Client: Which surface does this antibody Fv cover on the glycine cleavage system H protein of Leptospira biflexa serovar Patoc?

The target is: MADTQAKDGYYYTEKHEWVKVEGDVALIGITDFAQNALGDIVFIDLPKPGKQIKAKDSLGTIESVKAAEDLYSPISGEVVETNATLGSNPQAVNAEPFDTWMVKLKNIQTSELGGLLTAAQYKEYVSKLD

The starting Fv is: VH: QVQLQESGPGLVKPSETLSLTCTVSGFSLSSYRVHWVRQAPGKGLEWLGVILYSGSTEYNTPFTSRLTISVDTSKNQFSLKLSSVTAADTAVYYCARDEGGALDHWGQGTLVTVSS VL: EIVLTQSPDFQSVTPKEKVTITCRASQSISRVLHWYQQKPDQSPKLLIKHASESASGIPSRFSGSGSGTDFTLTINSLEAEDAATYYCQQRKEAPFTFGQGTKLEIK

A model of the two together, with the target as the first chain:
């Protein structure tokens, strides 16, 4: 049983991505539910800085011992940075999913957050999947 | 240096259990997964399964009832058991290290012949 | 289960030729495809990972491309030592299937 399925102040997709806005940038990662479903992560393919992303576009691929799954962006923006530590330690996502961001976007449109799930809505959504 | 070495009996009788060991060195088992792949004489490669350091496994569908893959982390060894073998199980058996999703180091392989 | 179909099954080739081998997936696998070389009586050797990234120590004449369902391995100037069987493998989902192989022989 997961102690925390969502963090307050983050926003969520039904595909188990999260976004956290810090100042004028957005951090993107996957939830504890997603990392549990994937199993041990072995490789993460992320976009290059400068790439323009629209909401629901593919950001990359997360590969586990079981499967490879696409990562989708919750919001639009320009890639500023990807988390370089994930090249050598992709399992950091398994260990600390809400503290391990994958992609950082700038030039975001915060109005797009209204189309996403809040922590309470995401917890309710996940509870119906069991 | 990274090394994987398969070992076990080269001849197994039909209906018995094929049992192989993969001894590894030069890398931490906690950081890598190991796959088993086989190749019948003159044929292509067939993926059998993968095991994690935790002991979790994923098997190719036709083998789920007959195949057991295990790990002994204290001995740096992975094991494969395939029960109820037939002549169709005659193959070279490989173990291979999973690095970032790709099989970057392979053992030399061991031929197992199933024959009476 | 994802089926990988390679083409050609067999090709007789001349040194210094450019050789192209294809791998077609029965459904999209993004870039999650790897290429292996197997010389006679040897273990497979990783050549290309994630469709286009060369493995460590692989000669630059080997390159890969593709995404989705259609993938290509290219040997830009064939050398005699490249006579081998080449396999693609998908890692999109288990079972992590291989293509049937493409055998290259020297004329």

Consultant: The modelled site is a patch of strands and loops, mixing acidic and hydrophobic side chains with a lysine. All structures and outcomes here are computed predictions, untested by experiment. Binder residues carry H: or L: for heavy or light chain, target residues have no prefix, and numbering is sequential along each chain. Each step is compared with the parent sequence, the best design so far.

Client: Is L:V32F likely to hurt the interaction?

Consultant: No, it should help greatly, and it is carried forward. The starting Fv has no reliable placement on the target, whereas this CDR-L1 phenylalanine lies against T61, E63, A68, E69 and D70. Its broad ring probably covers a surface that valine is too small to span.

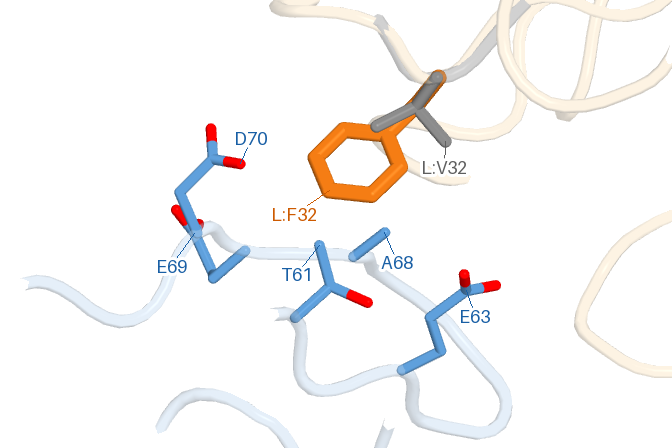
L:V32F near T61, E63, A68, E69 and D70, with the old binder laid onto the new pose, the old side chain gray, the new one orange and target residues blue. These views use one predicted model apiece and draw its polar contacts as dashes; the discussion ignores those that don't recur across predictions.

Client: Does H:S56N leave binding intact?

Consultant: Yes, predicted binding is essentially untouched, so the parent sequence stays. Serine and asparagine both hydrogen-bond to D40 from CDR-H2. Elsewhere, the salt bridge from L:R31 to D45 disappears at no evident cost.

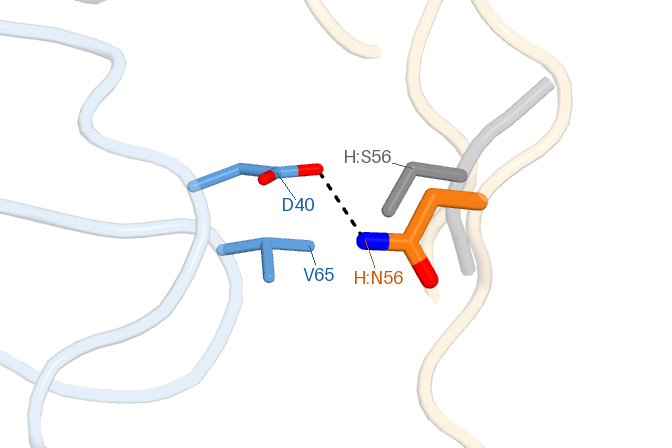
H:S56N beside target D40 and V65.

Client: Following L:A94E, how does the binder compare with the parent sequence?

Consultant: It is predicted to bind worse, so alanine stays. Either CDR-L3 residue rests against K66 and shares a backbone hydrogen bond with it, but H:S56 now loses D40 and L:R31 loses D45. Although glutamate complements lysine's charge, its length may shift the wider interface.

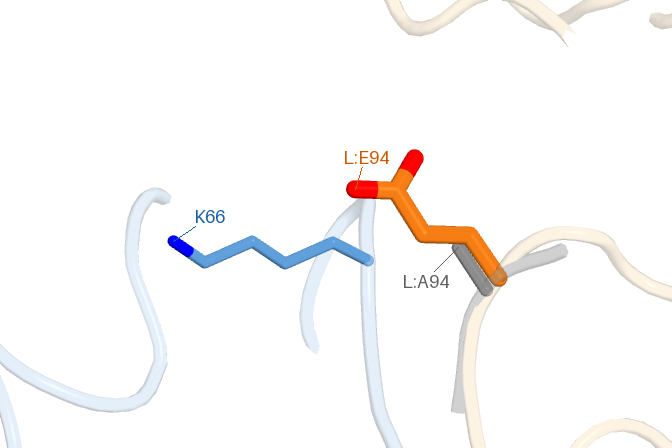
L:A94E beside target K66.

Client: Is binding lower or higher after H:L52M, L:S30N and L:A94Y together?

Consultant: Far lower in the prediction, and none is kept. In the parent sequence, H:L52 of CDR-H2 touches D40, V42 and V65, L:S30 of CDR-L1 hydrogen-bonds to D70, and L:A94 holds K66. The variant has no dependable pose. A bulky tyrosine could crowd K66, but the blame cannot be pinned on one mutation.

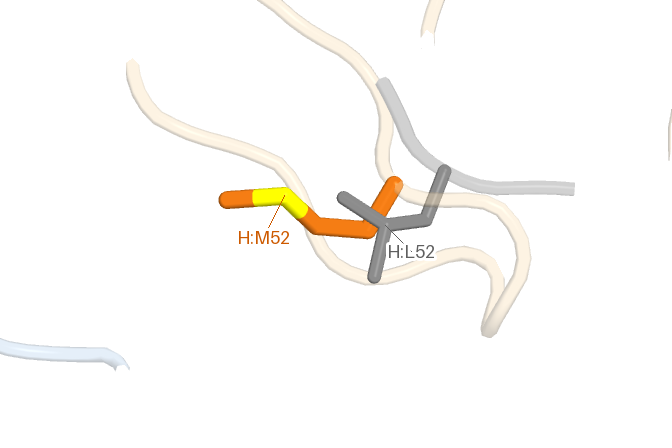
H:L52M, with the old binder laid onto the new pose and no target residue close enough to draw.

Client: Does the L:R91V variant bind more tightly or more loosely than the parent sequence?

Consultant: More loosely, by prediction, so arginine stays. From CDR-L3 it forms a salt bridge with E63 and hydrogen bonds to the backbone of S64 and A67, while valine only grazes A67 and A68. H:R33 takes up E63 and S64, and the H:G101 backbone bonds to E63, but L:R31 loses D45. The new contacts apparently cannot make up for a long side chain rich in hydrogen-bond donors.

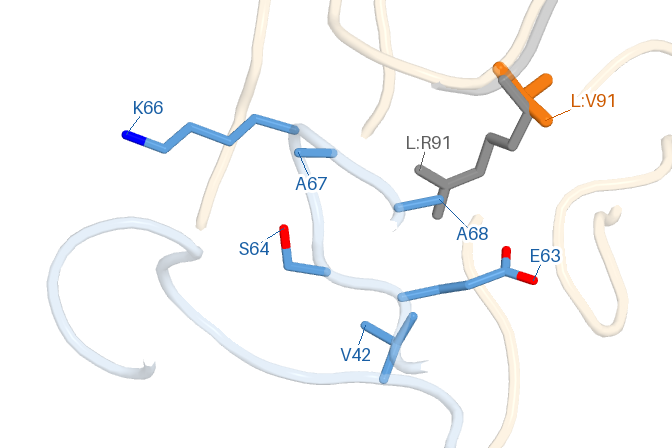
L:R91V among target E63, S64, A67 and A68.

Client: Are L:F32I, L:R91N and L:F96Y together likely to hurt the interaction?

Consultant: Yes, they likely hurt it badly, and all are dropped. They replace the ring at L:32, the arginine reaching E63, and a CDR-L3 phenylalanine lying against K66. No trustworthy pose remains. Shrinking two well-connected side chains is a plausible cause, though the separate effects are unresolved.

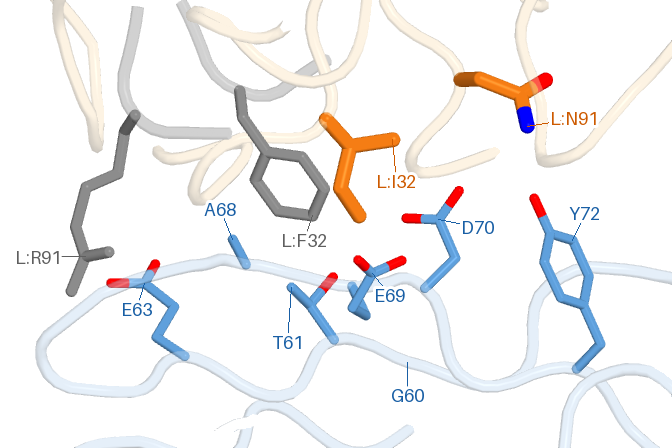
L:F32I and L:R91N near target T61, E63, A68, E69 and D70.

Client: Does L:R31K leave binding intact?

Consultant: Yes, and it improves predicted binding, so it enters the parent sequence. The CDR-L1 arginine forms a salt bridge with D45, whereas lysine keeps the charge but merely brushes T61 and D70. The contacts do not explain this gain.

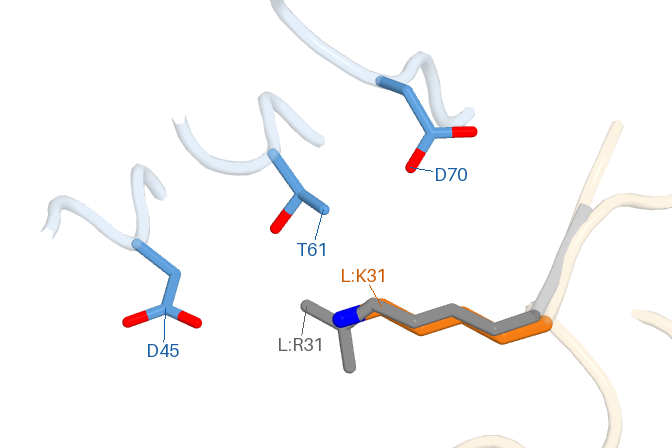
L:R31K with target D45, T61 and D70.

Client: Following H:S56G, how does the binder compare?

Consultant: It should bind comparably, and serine stays. Glycine has no hydroxyl and gives up the hydrogen bond to D40, which suggests that this bond contributes little.

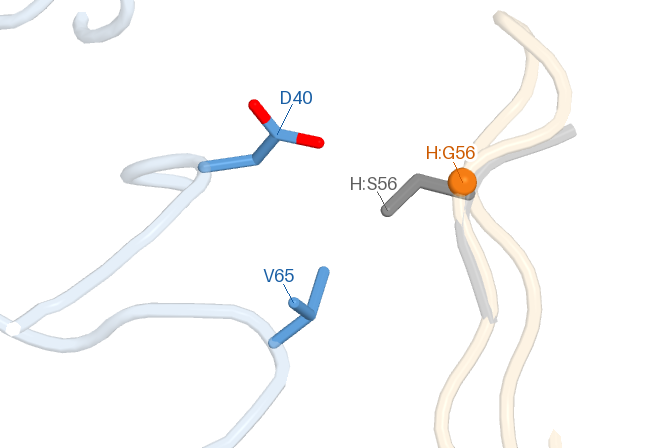
H:S56G beside target D40 and V65.

Client: Is binding lower or higher after L:A94Q?

Consultant: Lower, as modelled, so it is set aside. Glutamine keeps the backbone bond to K66 but loses alanine's close fit there. H:E58 also slips off K66, and the bonds from H:S56 to D40 and L:R91 to A67 go, while H:R33 gains one to the V42 backbone. Since neutral glutamine and charged glutamate both hurt, size is the likelier problem.

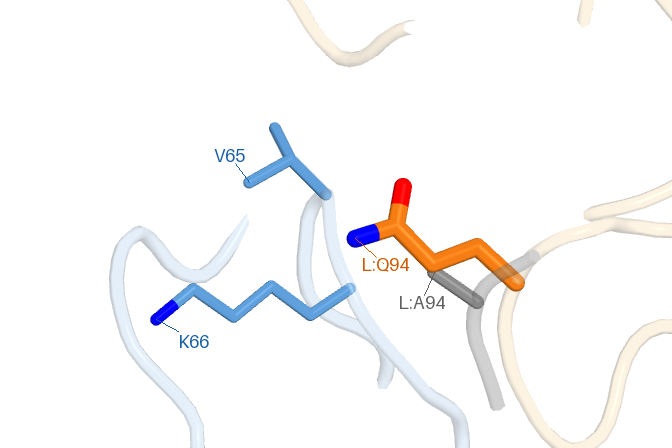
L:A94Q beside target V65 and K66.

Client: Does the L:E93Q variant bind more tightly or more loosely?

Consultant: Neither; it is expected to bind about as well, and the parent sequence stands. Both CDR-L3 residues only skim K66 and A67, so the charge seems dispensable. H:R33 gains a hydrogen bond to the V42 backbone without clear benefit.

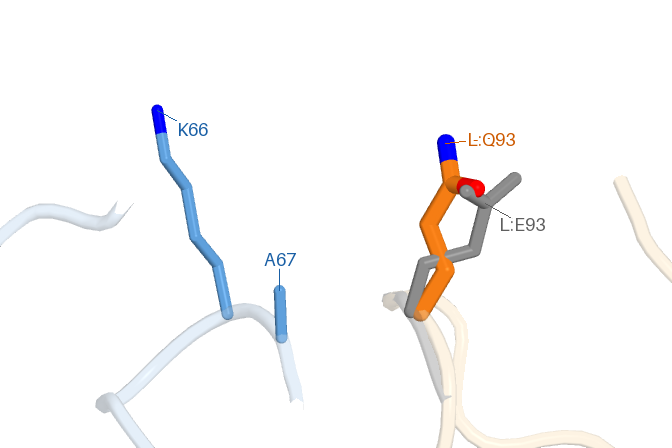
L:E93Q beside target K66 and A67.

Client: Is H:E58S likely to hurt the interaction?

Consultant: No, it probably stays the same, and glutamate remains. That CDR-H2 side chain leans on K66, while the shorter serine hardly reaches V65 or K66. The contact appears to be a minor one.

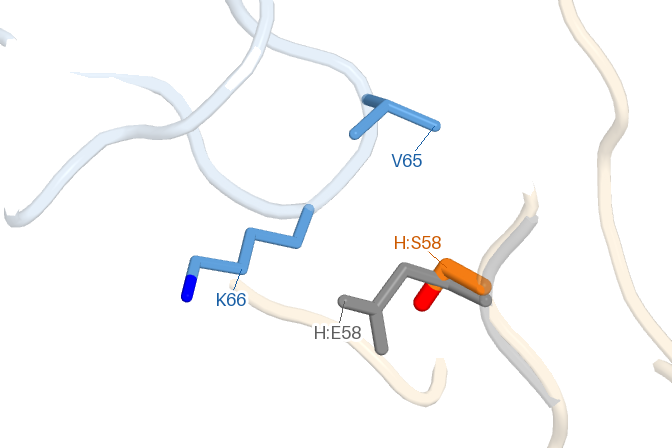
H:E58S beside target V65 and K66.

Client: Do H:L52I, H:G100S and L:E93Q together leave binding intact?

Consultant: Yes, with a slight predicted improvement, and all three are carried forward. Isoleucine keeps leucine's contacts with D40 and V65 but loses V42. In CDR-H3, serine settles against F43, where glycine scarcely meets F43 or E63. L:93 remains at the fringe. Since L:E93Q alone is neutral, the heavy-chain pair may be responsible, but neither is isolated.

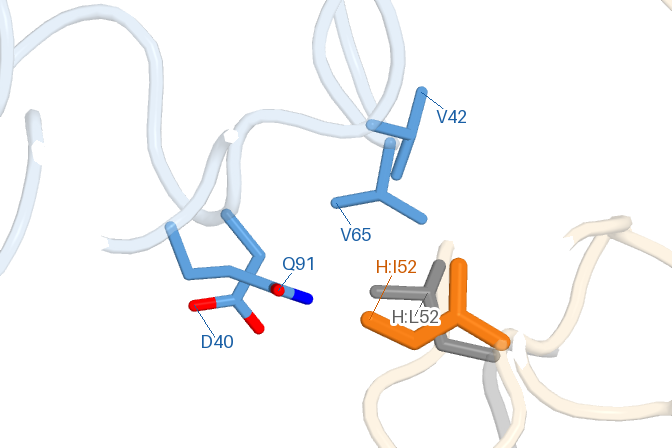
H:L52I among target D40, V42, V65 and Q91.

Client: Following H:R33I, how does the binder compare with the parent sequence?

Consultant: It is predicted to bind better and becomes the parent sequence. Both CDR-H1 residues sit against V42, but now H:V50 and L:F96 also close onto V65. An uncharged, hydrophobic side chain probably suits this pair of target valines better than arginine does.

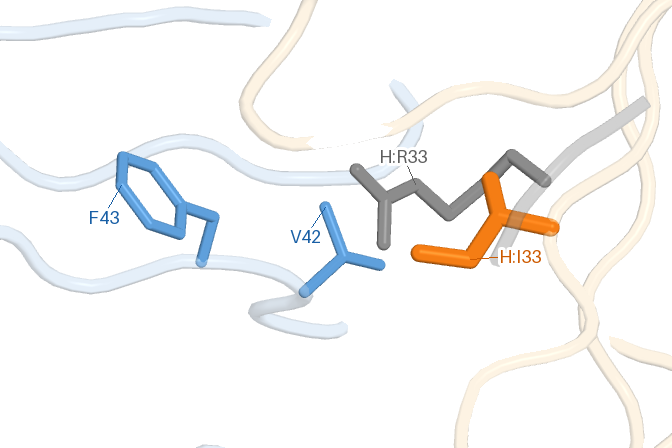
H:R33I beside target V42 and F43.

Client: Is binding lower or higher after H:I33F, H:S100H and L:Q93D?

Consultant: Neither; the prediction is essentially the same, and none is adopted. H:33 still meets V42 and H:100 still meets F43, while the previously peripheral L:93 puts a negative charge near E69. Hydrogen bonds appear from H:Y53 to Q91 and from the H:G101 backbone to E63. H:E58 reaches V65, but H:V50 and H:I52 leave it, and L:F32 leaves E63. Gains and losses may cancel.

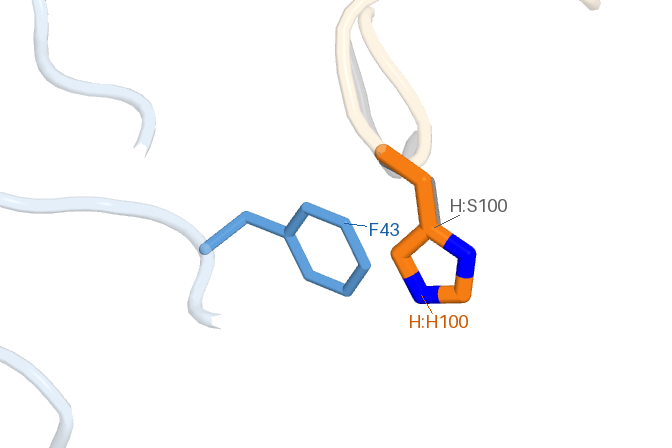
H:S100H beside target F43.

Client: Does the H:S30Y variant bind more tightly or more loosely?

Consultant: Neither; it should bind about as well, so serine stays. This CDR-H1 serine only grazes S88, and tyrosine finds no lasting contact, suggesting a position on the rim. Elsewhere, L:R91 fits more closely against E63.

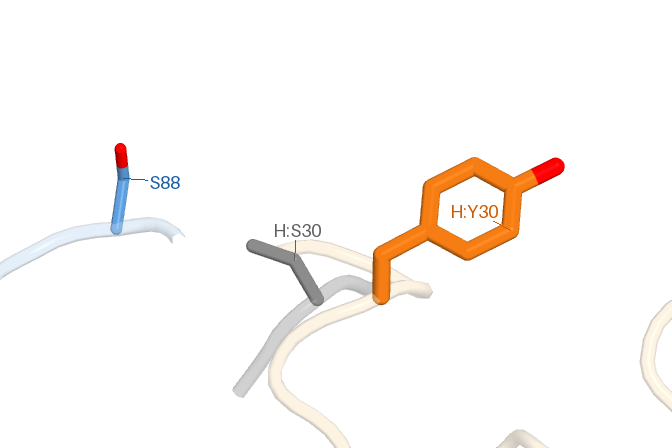
H:S30Y near target S88.

Client: Is H:S56H likely to hurt the interaction?

Consultant: No, it probably stays the same, and the parent sequence is unchanged. Histidine hydrogen-bonds to D40 as serine does. H:E58 gains contact with V65, while L:R91 loses its salt bridge with E63, hinting that this arginine's value may lie more in its bonds to the target backbone.

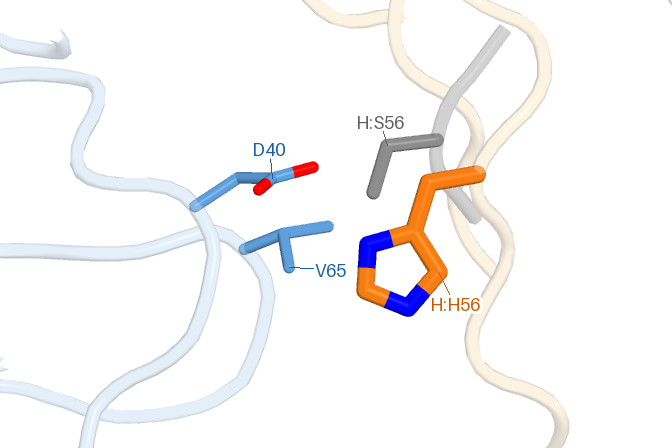
H:S56H beside target D40 and V65.

Client: Which design is best overall?

Consultant: The one carrying H:R33I, H:L52I, H:G100S, L:R31K, L:V32F and L:E93Q. It is predicted to bind far better than the starting Fv, with a confidently modelled interface.

Its sequence is: VH: QVQLQESGPGLVKPSETLSLTCTVSGFSLSSYIVHWVRQAPGKGLEWLGVIIYSGSTEYNTPFTSRLTISVDTSKNQFSLKLSSVTAADTAVYYCARDESGALDHWGQGTLVTVSS VL: EIVLTQSPDFQSVTPKEKVTITCRASQSISKFLHWYQQKPDQSPKLLIKHASESASGIPSRFSGSGSGTDFTLTINSLEAEDAATYYCQQRKQAPFTFGQGTKLEIK

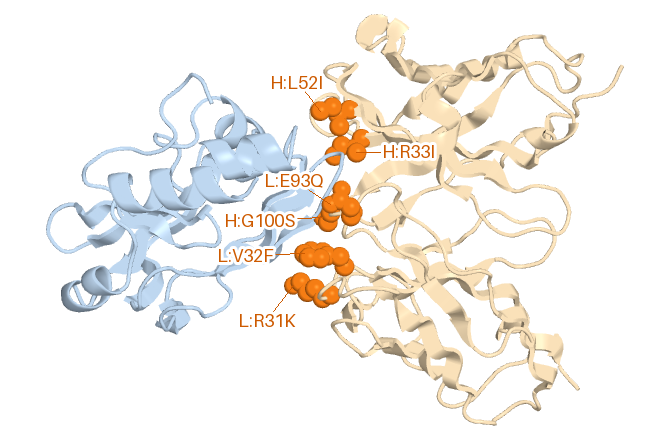
The whole final complex, with the target pale blue, the binder pale orange and side chains that differ from the start as orange spheres.

Client: What does this target want from a binder?

Consultant: The predictions favor a light chain that grips the stretch from T61 to D70. That means an aromatic ring at L:32, arginine at L:91 to reach E63 and the nearby backbone, and a small residue at L:94 against K66. In support, L:S30 bonds to D70, L:H50 to E63, and L:K92 to E69 and the A68 backbone. Lysine is preferred to arginine at L:31, for unclear reasons.

They also favor hydrophobic cover for the target's valines, with isoleucine at H:33 on V42, and H:V50, H:I52 and L:F96 around V65, while H:S100 meets F43. H:30, H:56, H:58 and L:93 tolerate the substitutions tried. The changes to avoid are enlarging L:94, shortening L:91 and giving up the ring at L:32.